# An antibody Fv against a loop and neighboring strands of a Roseospira phage protein

The surface covered by this antibody Fv consists of a loop rich in small and polar residues, a serine in another loop, and a patch of strand. The target is a phage protein from Roseospira, possibly just one domain of it. All structures and binding outcomes here were computed, and none was measured.

Target sequence: MGWDDVADALAVTCRDHFGRPVTVQTLDPETGAIGAPYEIVAIFDRPAHPVDAGNSVAVSDSRPCLWLRLADCLVEPESGDRITIDGVPWTVAEKVEDGAGNARLYLHEG

Starting Fv: VH: EVQLQQSGAELVKAGASVKLSCPASGLSITYAIMHWVKQRPEQGLEWIGRIISHKDITKFDPKFQGKATITADTSSNTAYLQLSSLTSEDTAVYYCARQEDNSIVYWGQGTTLTVSS VL: DIQMTQSSSSFSVSLGDRVTITCKATEDINKILAWYQQKPGSAPRLLISGASTLQTGVPSRFSGSGSGKDYTLSITSLQTEDVATYYCQQNSGSTNTFGGGTKLEIK

The two are predicted to dock like this:
Amino acid sequence: MGWDDVADALAVTCRDHFGRPVTVQTLDPETGAIGAPYEIVAIFDRPAHPVDAGNSVAVSDSRPCLWLRLADCLVEPESGDRITIDGVPWTVAEKVEDGAGNARLYLHEG
Amino acid sequence: EVQLQQSGAELVKAGASVKLSCPASGLSITYAIMHWVKQRPEQGLEWIGRIISHKDITKFDPKFQGKATITADTSSNTAYLQLSSLTSEDTAVYYCARQEDNSIVYWGQGTTLTVSS
Amino acid sequence: DIQMTQSSSSFSVSLGDRVTITCKATEDINKILAWYQQKPGSAPRLLISGASTLQTGVPSRFSGSGSGKDYTLSITSLQTEDVATYYCQQNSGSTNTFGGGTKLEIK
Repeated sequence: MGWDDVADALAVTCRDHFGRPVTVQTLDPETGAIGAPYEIVAIFDRPAHPVDAGNSVAVSDSRPCLWLRLADCLVEPESGDRITIDGVPWTVAEKVEDGAGNARLYLHEG
Repeated sequence: EVQLQQSGAELVKAGASVKLSCPASGLSITYAIMHWVKQRPEQGLEWIGRIISHKDITKFDPKFQGKATITADTSSNTAYLQLSSLTSEDTAVYYCARQEDNSIVYWGQGTTLTVSS
Repeated sequence: DIQMTQSSSSFSVSLGDRVTITCKATEDINKILAWYQQKPGSAPRLLISGASTLQTGVPSRFSGSGSGKDYTLSITSLQTEDVATYYCQQNSGSTNTFGGGTKLEIK
């Protein structure tokens, strides 16, 4: 078993334990069409709202992001693709790949 | 609410150029696909082209290739249509429109362009 | 480029009629088709997306159907406010062409 196989096994394990179903629709930049929805399992990390609670804790804003295995996607996500999570639409703003077949998608609401 | 507030009517001489504006409110155009549509008096709708705003990717109907330029300025939230070398055939109403999914959902009120000799 | 043909440029109709407007594409557009209504002096209004999905606020007497290259807009009981010009549009190809339009006129 090579290093790439071990890394992927860990990614599958993380997806299976921490992921939730999300819907992906691919933008085709040649046609401008949004493709048919399909479901994958991905890890969604939404930034917390600031909360005033006496000793206010400034929550460091991180962009909402989605961690996924690229192999689970029919087409690798790109900026402009739609992600729907619990009925809420998001647009992919940026993709950052880890070089091991996974990516973080930074999302813009809407 | 989403609104596309197109610029007012234009009267322009043949041979000149014009730049029509479409300021948007209610939603950012950054990740929008914006369309421009021509309608001559008593005629049907002609698709001019579209822009995928954040990618700056444009496509045009072949009839408008070299005639029309479409741009988007995300900082002012405004889409633009520039028409060059105007002729009487360019006299029309020009609609700015915003795509949602695979259909145009939001339409501007249209800008009337009149080209005089 | 995908061209859209609406079979008739106009129909003479009576109130209460069932009206069927057809639209044919030169290539399979996989139901990536919309129907618009336009009244004189106004911008078009989206009625139907995805060949068959009725938009919010559009009366249920409107319906859309079709697949492949052939699409239909139906009005099951025509009312006076339905007298307008109707356009199909495909968004499947590299260009997003409209049909030529079909104007409904009262007999």

H: and L: mark the binder's heavy and light chains, and target residues have no prefix. Numbering is sequential along each chain, not by an antibody scheme. Each mutant was built on and compared with the reference, the best design up to that point, initially the starting Fv.

## 1. H:His54Tyr and L:Ser92Thr

H:His54, in CDR-H2, packed against Ser79 and hydrogen-bonded to it, while L:Ser92, in CDR-L3, grazed Thr31. The modelled interface deteriorated sharply, leaving no reliable binding pose. Tyrosine is longer than histidine and may have been unable to reproduce its bond to Ser79, though the light-chain mutation could also have been responsible.

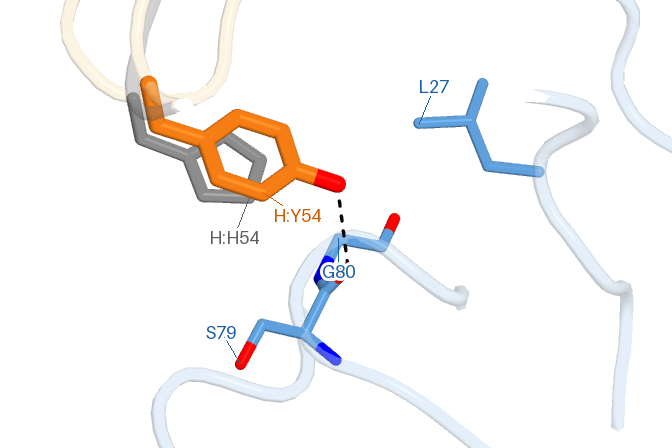
H:His54Tyr near Leu27, Ser79 and Gly80, with the old side chain gray, the new one orange and target residues blue. Throughout, dashed lines are the polar contacts of just the one model drawn; the text follows the consensus of the predictions, so the two can differ.

## 2. H:Arg50Ser and L:Asn96Asp

H:Arg50, in CDR-H2, hydrogen-bonded to the backbone of Glu30 and Thr31 and packed on Thr31, which L:Asn96 touched only lightly. This pair caused a severe deterioration, and the model could not place the Fv with confidence. Serine lacks arginine's reach toward backbone carbonyls. Both mutations also made the binder more negative near the acidic Glu30, which may have added to the cost.

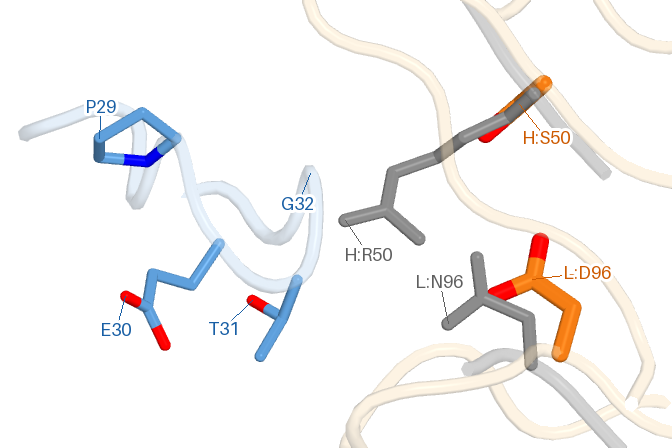
H:Arg50Ser and L:Asn96Asp beside the target loop from Pro29 to Gly32.

## 3. H:His54Leu and H:Asn102Tyr

H:His54 held Ser79, and H:Asn102, in CDR-H3, lay against Ala33 and Ile34 with a hydrogen bond to the Ile34 backbone. The predicted interface deteriorated greatly, and no dependable pose emerged. Leucine has no side-chain donor or acceptor, and tyrosine carries its hydroxyl much farther out than asparagine's amide, so either polar contact could have been lost.

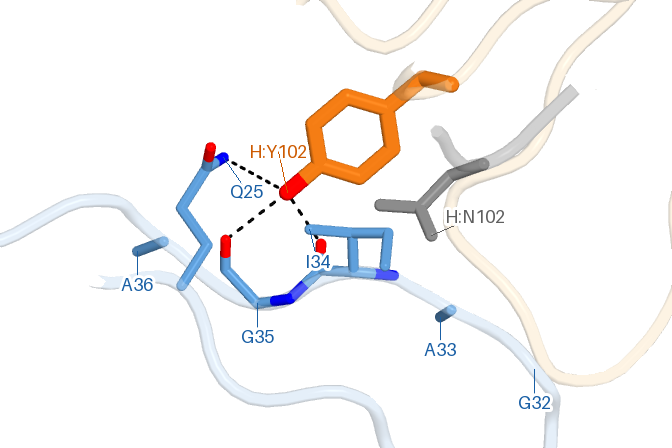
H:Asn102Tyr with Gln25 and the stretch from Gly32 to Ala36.

## 4. H:Arg50Leu and L:Ser92His

Both original residues faced Thr31, H:Arg50 bonding to the loop backbone and L:Ser92 just brushing it. A large deterioration followed, with the binding pose left uncertain. Leucine keeps some of arginine's nonpolar bulk but none of its side-chain donors, suggesting that packing alone may not suffice. The larger ring at L:92 was an equally possible cause.

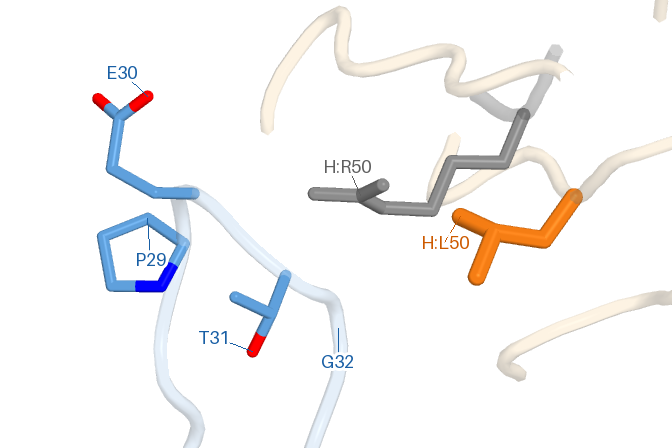
H:Arg50Leu next to Pro29, Glu30, Thr31 and Gly32.

## 5. L:Ser92Phe and L:Ser94Arg

These CDR-L3 serines skimmed the target loop, L:Ser92 at Thr31 and L:Ser94 at Glu30 and Thr31. With both replaced, the modelled interface deteriorated heavily and had no trustworthy pose. Arginine could in principle pair with Glu30, but the large side chains may have crowded the loop or reshaped CDR-L3.

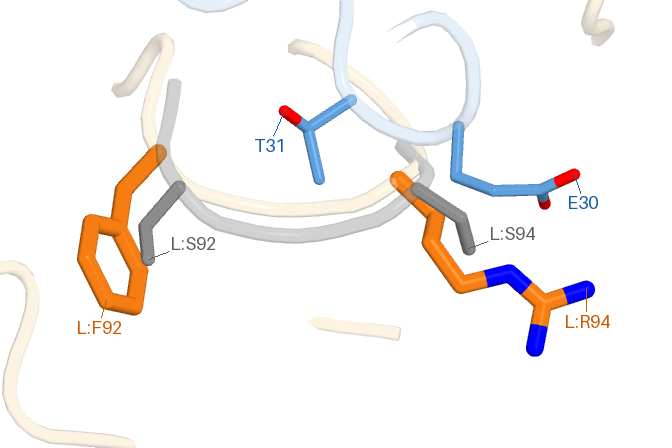
L:Ser94Arg and L:Ser92Phe facing Glu30 and Thr31.

## 6. H:His54Asn and H:Asn102Ile

The original side chains made hydrogen bonds to Ser79 and the Ile34 backbone, respectively. The computed interface deteriorated steeply, and the Fv found no settled position. Asparagine preserves some of histidine's polarity but offers less surface to pack on Ser79. Isoleucine cannot hydrogen-bond through its side chain, so its nonpolar match with Ile34 may have been a poor exchange.

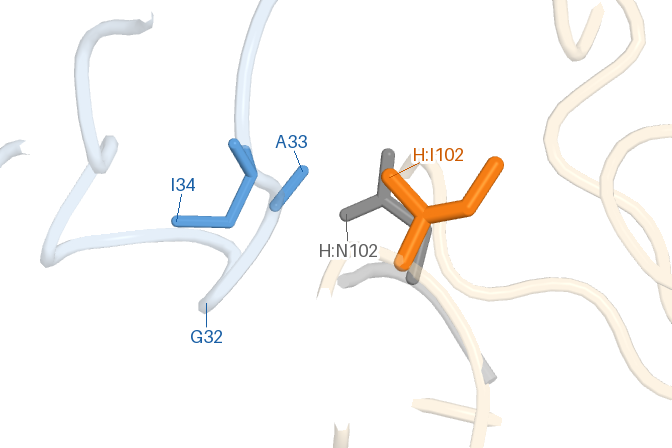
H:Asn102Ile laid onto the reference pose, beside Gly32, Ala33 and Ile34.

## 7. H:Glu100Tyr and L:Ser92Thr

H:Glu100, in CDR-H3, had only a glancing contact with Arg82, as L:Ser92 did with Thr31. The model showed a major deterioration and gave no credible pose. Such slight contacts do not explain the result. Losing a negative charge near Arg82 might have mattered, as might L:Ser92Thr, which was shared with mutant 1.

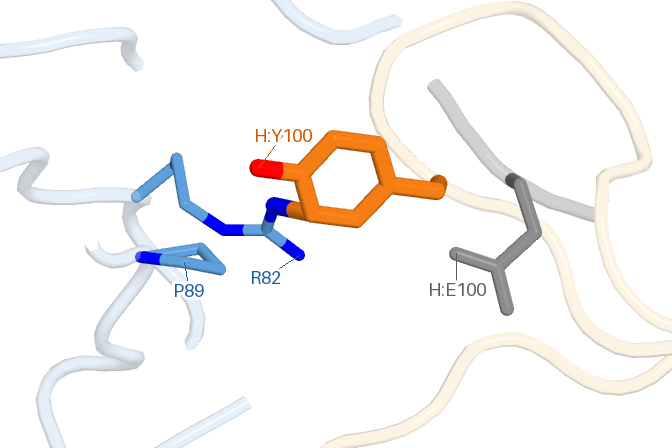
H:Glu100Tyr near Arg82 and Pro89.

## 8. H:Tyr31His and H:Asp101Trp

H:Tyr31, in CDR-H1, rested on the strand residues Thr91, Ala93 and His108, and H:Asp101, in CDR-H3, formed a salt bridge with Arg82. The modelled interface deteriorated drastically, with no firm pose. Histidine's smaller, more polar ring probably covered the strands less well, while tryptophan removed a charge and added considerable bulk. Their effects could not be separated.

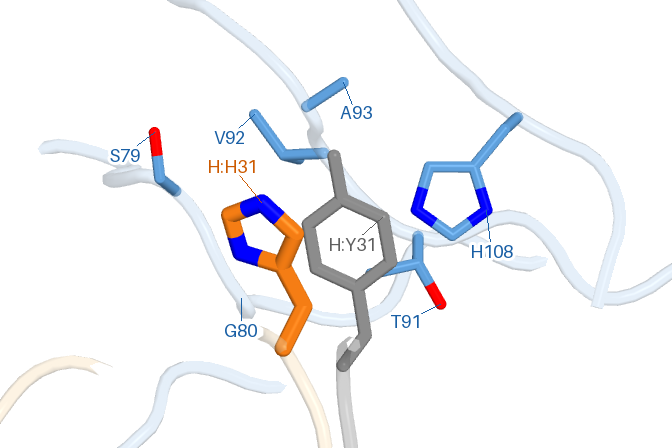
H:Tyr31His with Ser79, Gly80, Thr91, Val92, Ala93 and His108.

## 9. L:Ser94His and L:Asn96Gln

L:Ser94 lightly touched Glu30 and Thr31, and L:Asn96 grazed Thr31. The modelled interface deteriorated, although a pose was retained. L:His94 now hydrogen-bonded to the Glu30 backbone and L:Gln96 to the Thr31 backbone. The added bonds did not yield a better design, perhaps because fitting the larger side chains, or stripping water from them, cost more than the bonds returned.

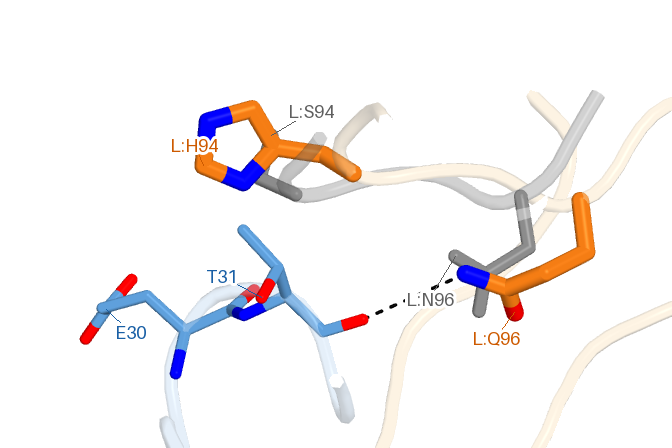
L:Ser94His and L:Asn96Gln alongside Glu30 and Thr31.

## 10. L:Ser92Arg and L:Ser94Asp

Charged residues replaced the serines at the edge of Glu30 and Thr31. The result was a very large deterioration, without a convincing pose. Aspartate may have repelled Glu30, and arginine may have been too large for L:92. Since mutant 5 had placed the opposite charge at L:94, charge at that position alone could not account for both outcomes.

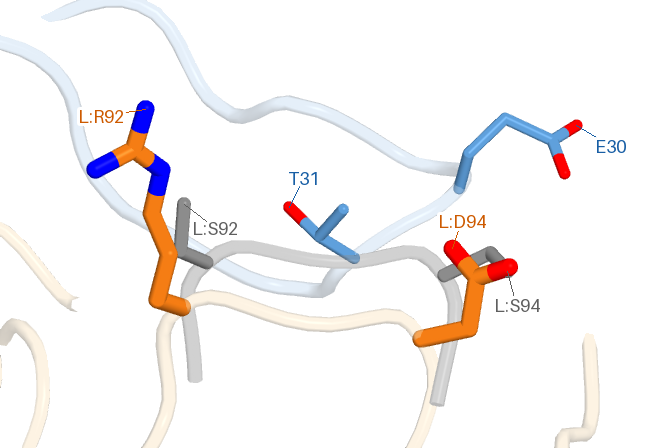
L:Ser94Asp and L:Ser92Arg opposite Glu30 and Thr31.

## 11. H:Lys59Arg and L:Gly93Leu

H:Lys59, in CDR-H2, packed against Glu30 and formed a salt bridge with it, while L:Gly93 brushed Thr31. Here the predicted interface deteriorated. H:Arg59 scarcely reached Glu30, and L:Leu93 still only brushed Thr31. H:Arg50 gained a hydrogen bond to the Pro29 backbone but stopped packing on Thr31. Keeping the positive charge had not kept the salt bridge, a plausible cause, though losing glycine's flexibility could also have contributed.

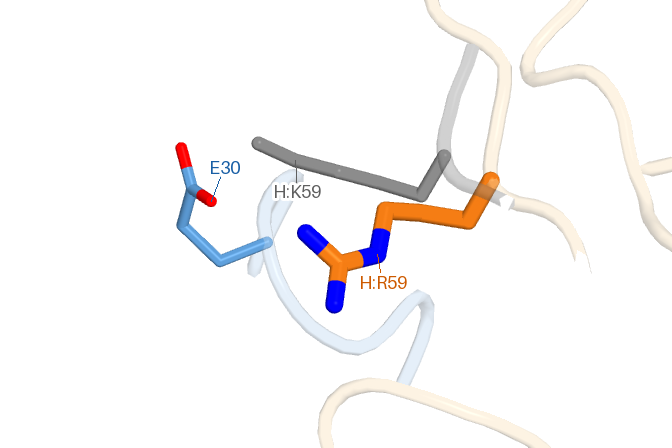
H:Lys59Arg beside Glu30.

## 12. H:Ile104Leu and L:Ser94Thr

H:Ile104, in CDR-H3, had no consistent target contact, and L:Ser94 skimmed Glu30 and Thr31. The modelled interface improved, and this mutant became the reference, carrying both mutations forward. H:Leu104 remained off the target and L:Thr94 touched it as lightly as before, so the contacts did not explain the gain. Threonine keeps a small, neutral hydroxyl side chain, which may suit this position better than histidine, arginine or aspartate. Either mutation might have subtly adjusted loop shape.

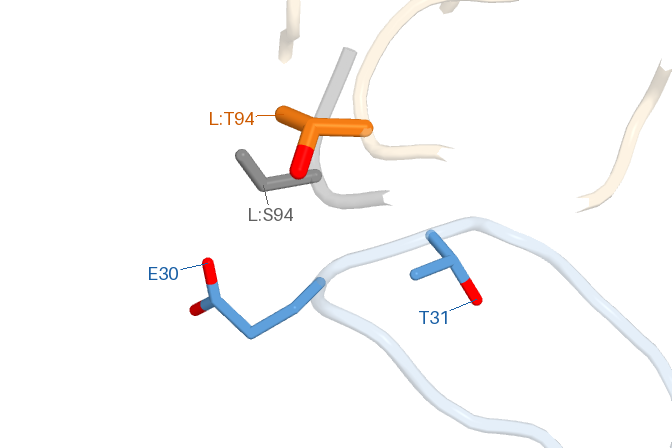
L:Ser94Thr next to Glu30 and Thr31.

## 13. H:Asn102His and L:Ser92Asn

H:Asn102 packed on Ala33 and Ile34 and bonded to the Ile34 backbone, while L:Ser92 grazed Thr31. Against the new reference, the modelled interface deteriorated sharply and its pose became unreliable. Both replacements can form hydrogen bonds, but both are larger than the originals. Size and geometry may therefore matter as much as polarity at one or both sites.

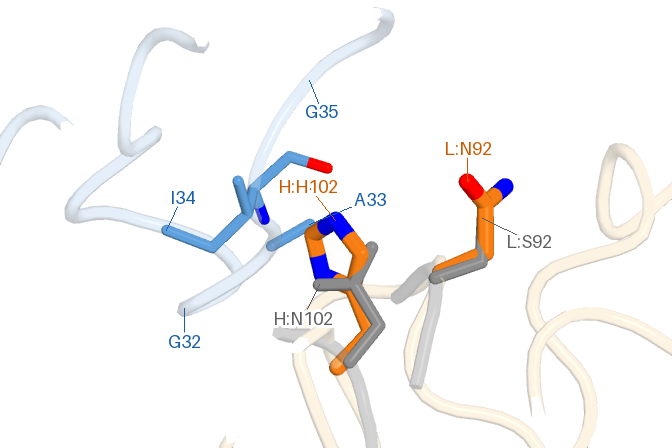
H:Asn102His and L:Ser92Asn laid onto the reference pose, with Gly32, Ala33, Ile34 and Gly35.

## 14. H:Ile33Asn and H:Asn102Leu

H:Ile33, in CDR-H1, lay against Gly32, just along the loop from where H:Asn102 met Ala33 and Ile34. The computed deterioration was severe, and no clear pose remained. Leucine resembles asparagine in shape but lacks its amide, consistent with a need for the bond to Ile34. A polar residue at H:33 may also have packed less well against Gly32.

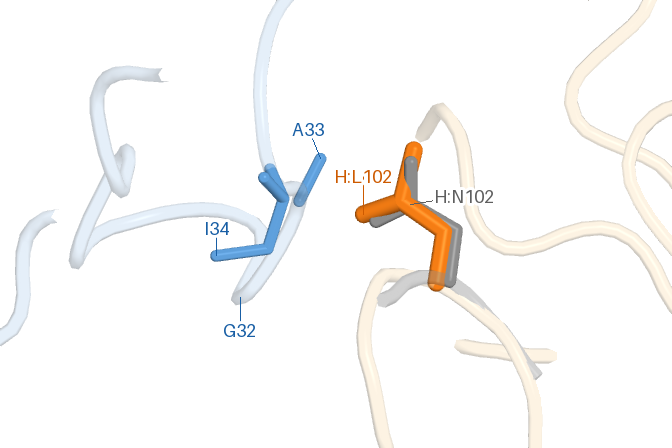
H:Asn102Leu laid onto the reference pose near Gly32, Ala33 and Ile34.

## 15. H:Tyr31Ser and H:Asp101Tyr

H:Tyr31 covered Thr91, Ala93 and His108, and H:Asp101 paired with Arg82. This combination made the modelled interface deteriorate greatly, leaving the Fv's placement in doubt. Serine is probably too small to span the strand patch, and an aromatic ring added at H:101 evidently did not compensate.

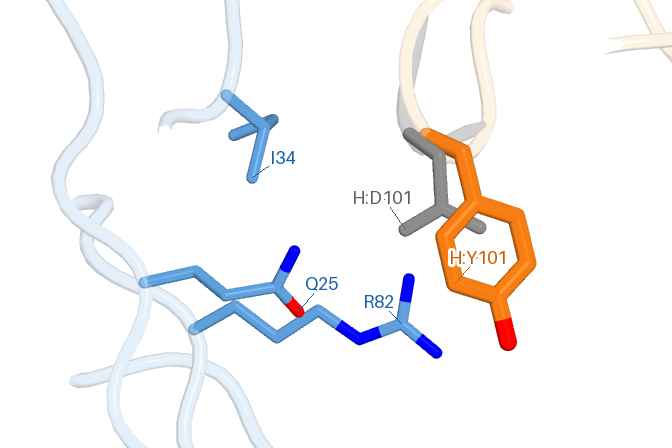
H:Asp101Tyr laid onto the reference pose, with Gln25, Ile34 and Arg82.

## 16. H:Tyr31His and H:Asp101Gly

The same strand packing and Arg82 salt bridge were altered, this time with no side chain left at H:101. The predicted interface deteriorated heavily and lacked a dependable pose. Bulk at H:101 could not be the cause here. Reduced coverage at H:31 was common to mutants 8, 15 and 16, but so was the loss of the aspartate.

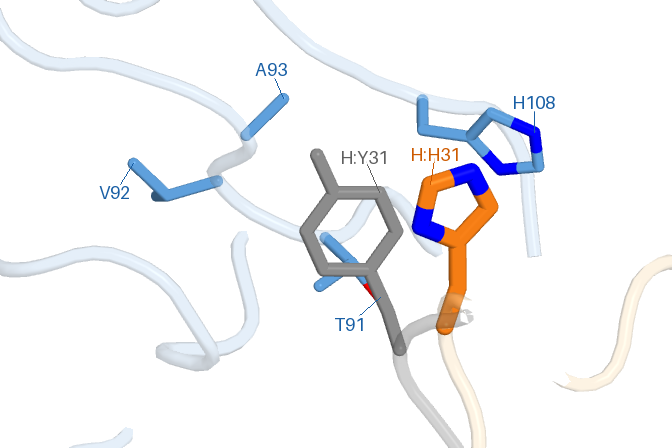
H:Tyr31His laid onto the reference pose over Thr91, Val92, Ala93 and His108.

## 17. H:Ile33Ser and H:Arg50His

H:Ile33 packed on Gly32, and H:Arg50 gripped the adjacent backbone of Glu30 and Thr31. A large deterioration resulted, with no well-defined pose. Histidine can donate a hydrogen bond, but like serine and leucine it probably fell short of arginine's reach. The smaller residue at H:33 may have loosened the same region.

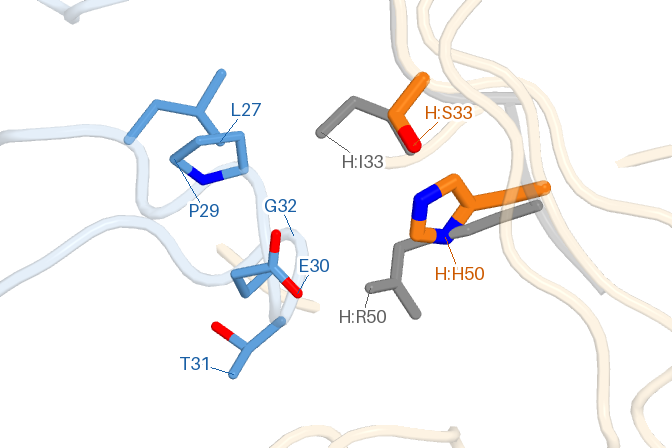
H:Arg50His and H:Ile33Ser laid onto the reference pose, with Leu27 and Pro29 through Gly32.

## 18. H:Ser103Gly and L:Thr95Val

Neither H:Ser103, in CDR-H3, nor L:Thr95, in CDR-L3, touched the target consistently. The modelled interface improved, and both mutations were kept in the new reference. The new residues also stayed off the target. Meanwhile, H:Ile33 no longer packed on Gly32, H:Asn102 no longer packed on Ala33, and H:Asp101 lost its salt bridge to Arg82. These losses did not explain the gain. Glycine permits more backbone conformations and valine is a nonpolar counterpart of threonine, so either might have helped the loops settle.

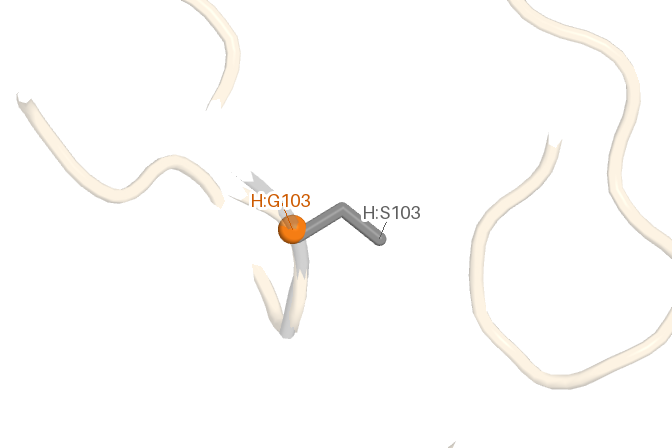
H:Ser103Gly, with no target residue near enough to be drawn.

## The resulting design

Mutant 18 was the best overall, carrying H:Ser103Gly, H:Ile104Leu, L:Ser94Thr and L:Thr95Val. Its modelled interface improved greatly over the start, although the prediction was only moderately confident.

Final Fv: VH: EVQLQQSGAELVKAGASVKLSCPASGLSITYAIMHWVKQRPEQGLEWIGRIISHKDITKFDPKFQGKATITADTSSNTAYLQLSSLTSEDTAVYYCARQEDNGLVYWGQGTTLTVSS VL: DIQMTQSSSSFSVSLGDRVTITCKATEDINKILAWYQQKPGSAPRLLISGASTLQTGVPSRFSGSGSGKDYTLSITSLQTEDVATYYCQQNSGTVNTFGGGTKLEIK

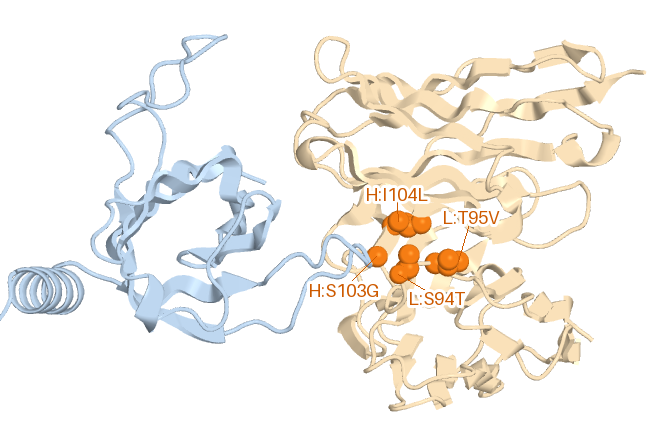
The final complex, with the target pale blue, the binder pale orange and side chains that differ from the start shown as orange spheres.

## What this target wants from a binder

The predictions favored polar side chains positioned to meet the exposed backbone of the Leu27–Ile34 loop. In the final model, H:Arg50 bonded to the backbone of Glu30 and Thr31 and packed on Thr31 and Gly32. The amide-bearing H:Gln99 and H:Asn102 bonded to the backbone of Gly32 and Ile34, respectively. Glu30 also formed a salt bridge with H:Lys59 and a hydrogen bond with L:Thr94, while the nonpolar H:Ile52 covered Leu27 and Pro29.

Beyond that loop, the favored arrangement had hydrogen-bonding side chains, H:His54 and H:Lys55, at Ser79, and the broad ring of H:Tyr31 over Thr91, Ala93 and His108. The salt bridge to Arg82 appeared dispensable, although no mutant that replaced H:Asp101 did well.

The predictions disfavored replacing H:Tyr31, H:Arg50, H:His54, H:Lys59 or H:Asn102, making H:Ile33 polar, enlarging L:Ser92, or putting bulky or charged residues at L:94. Every mutant was a double mutant, so these assignments remain inferences. The predicted gains came from modest changes in CDR-H3 and CDR-L3, at or beyond the edge of the interface, that left the main contact residues unchanged.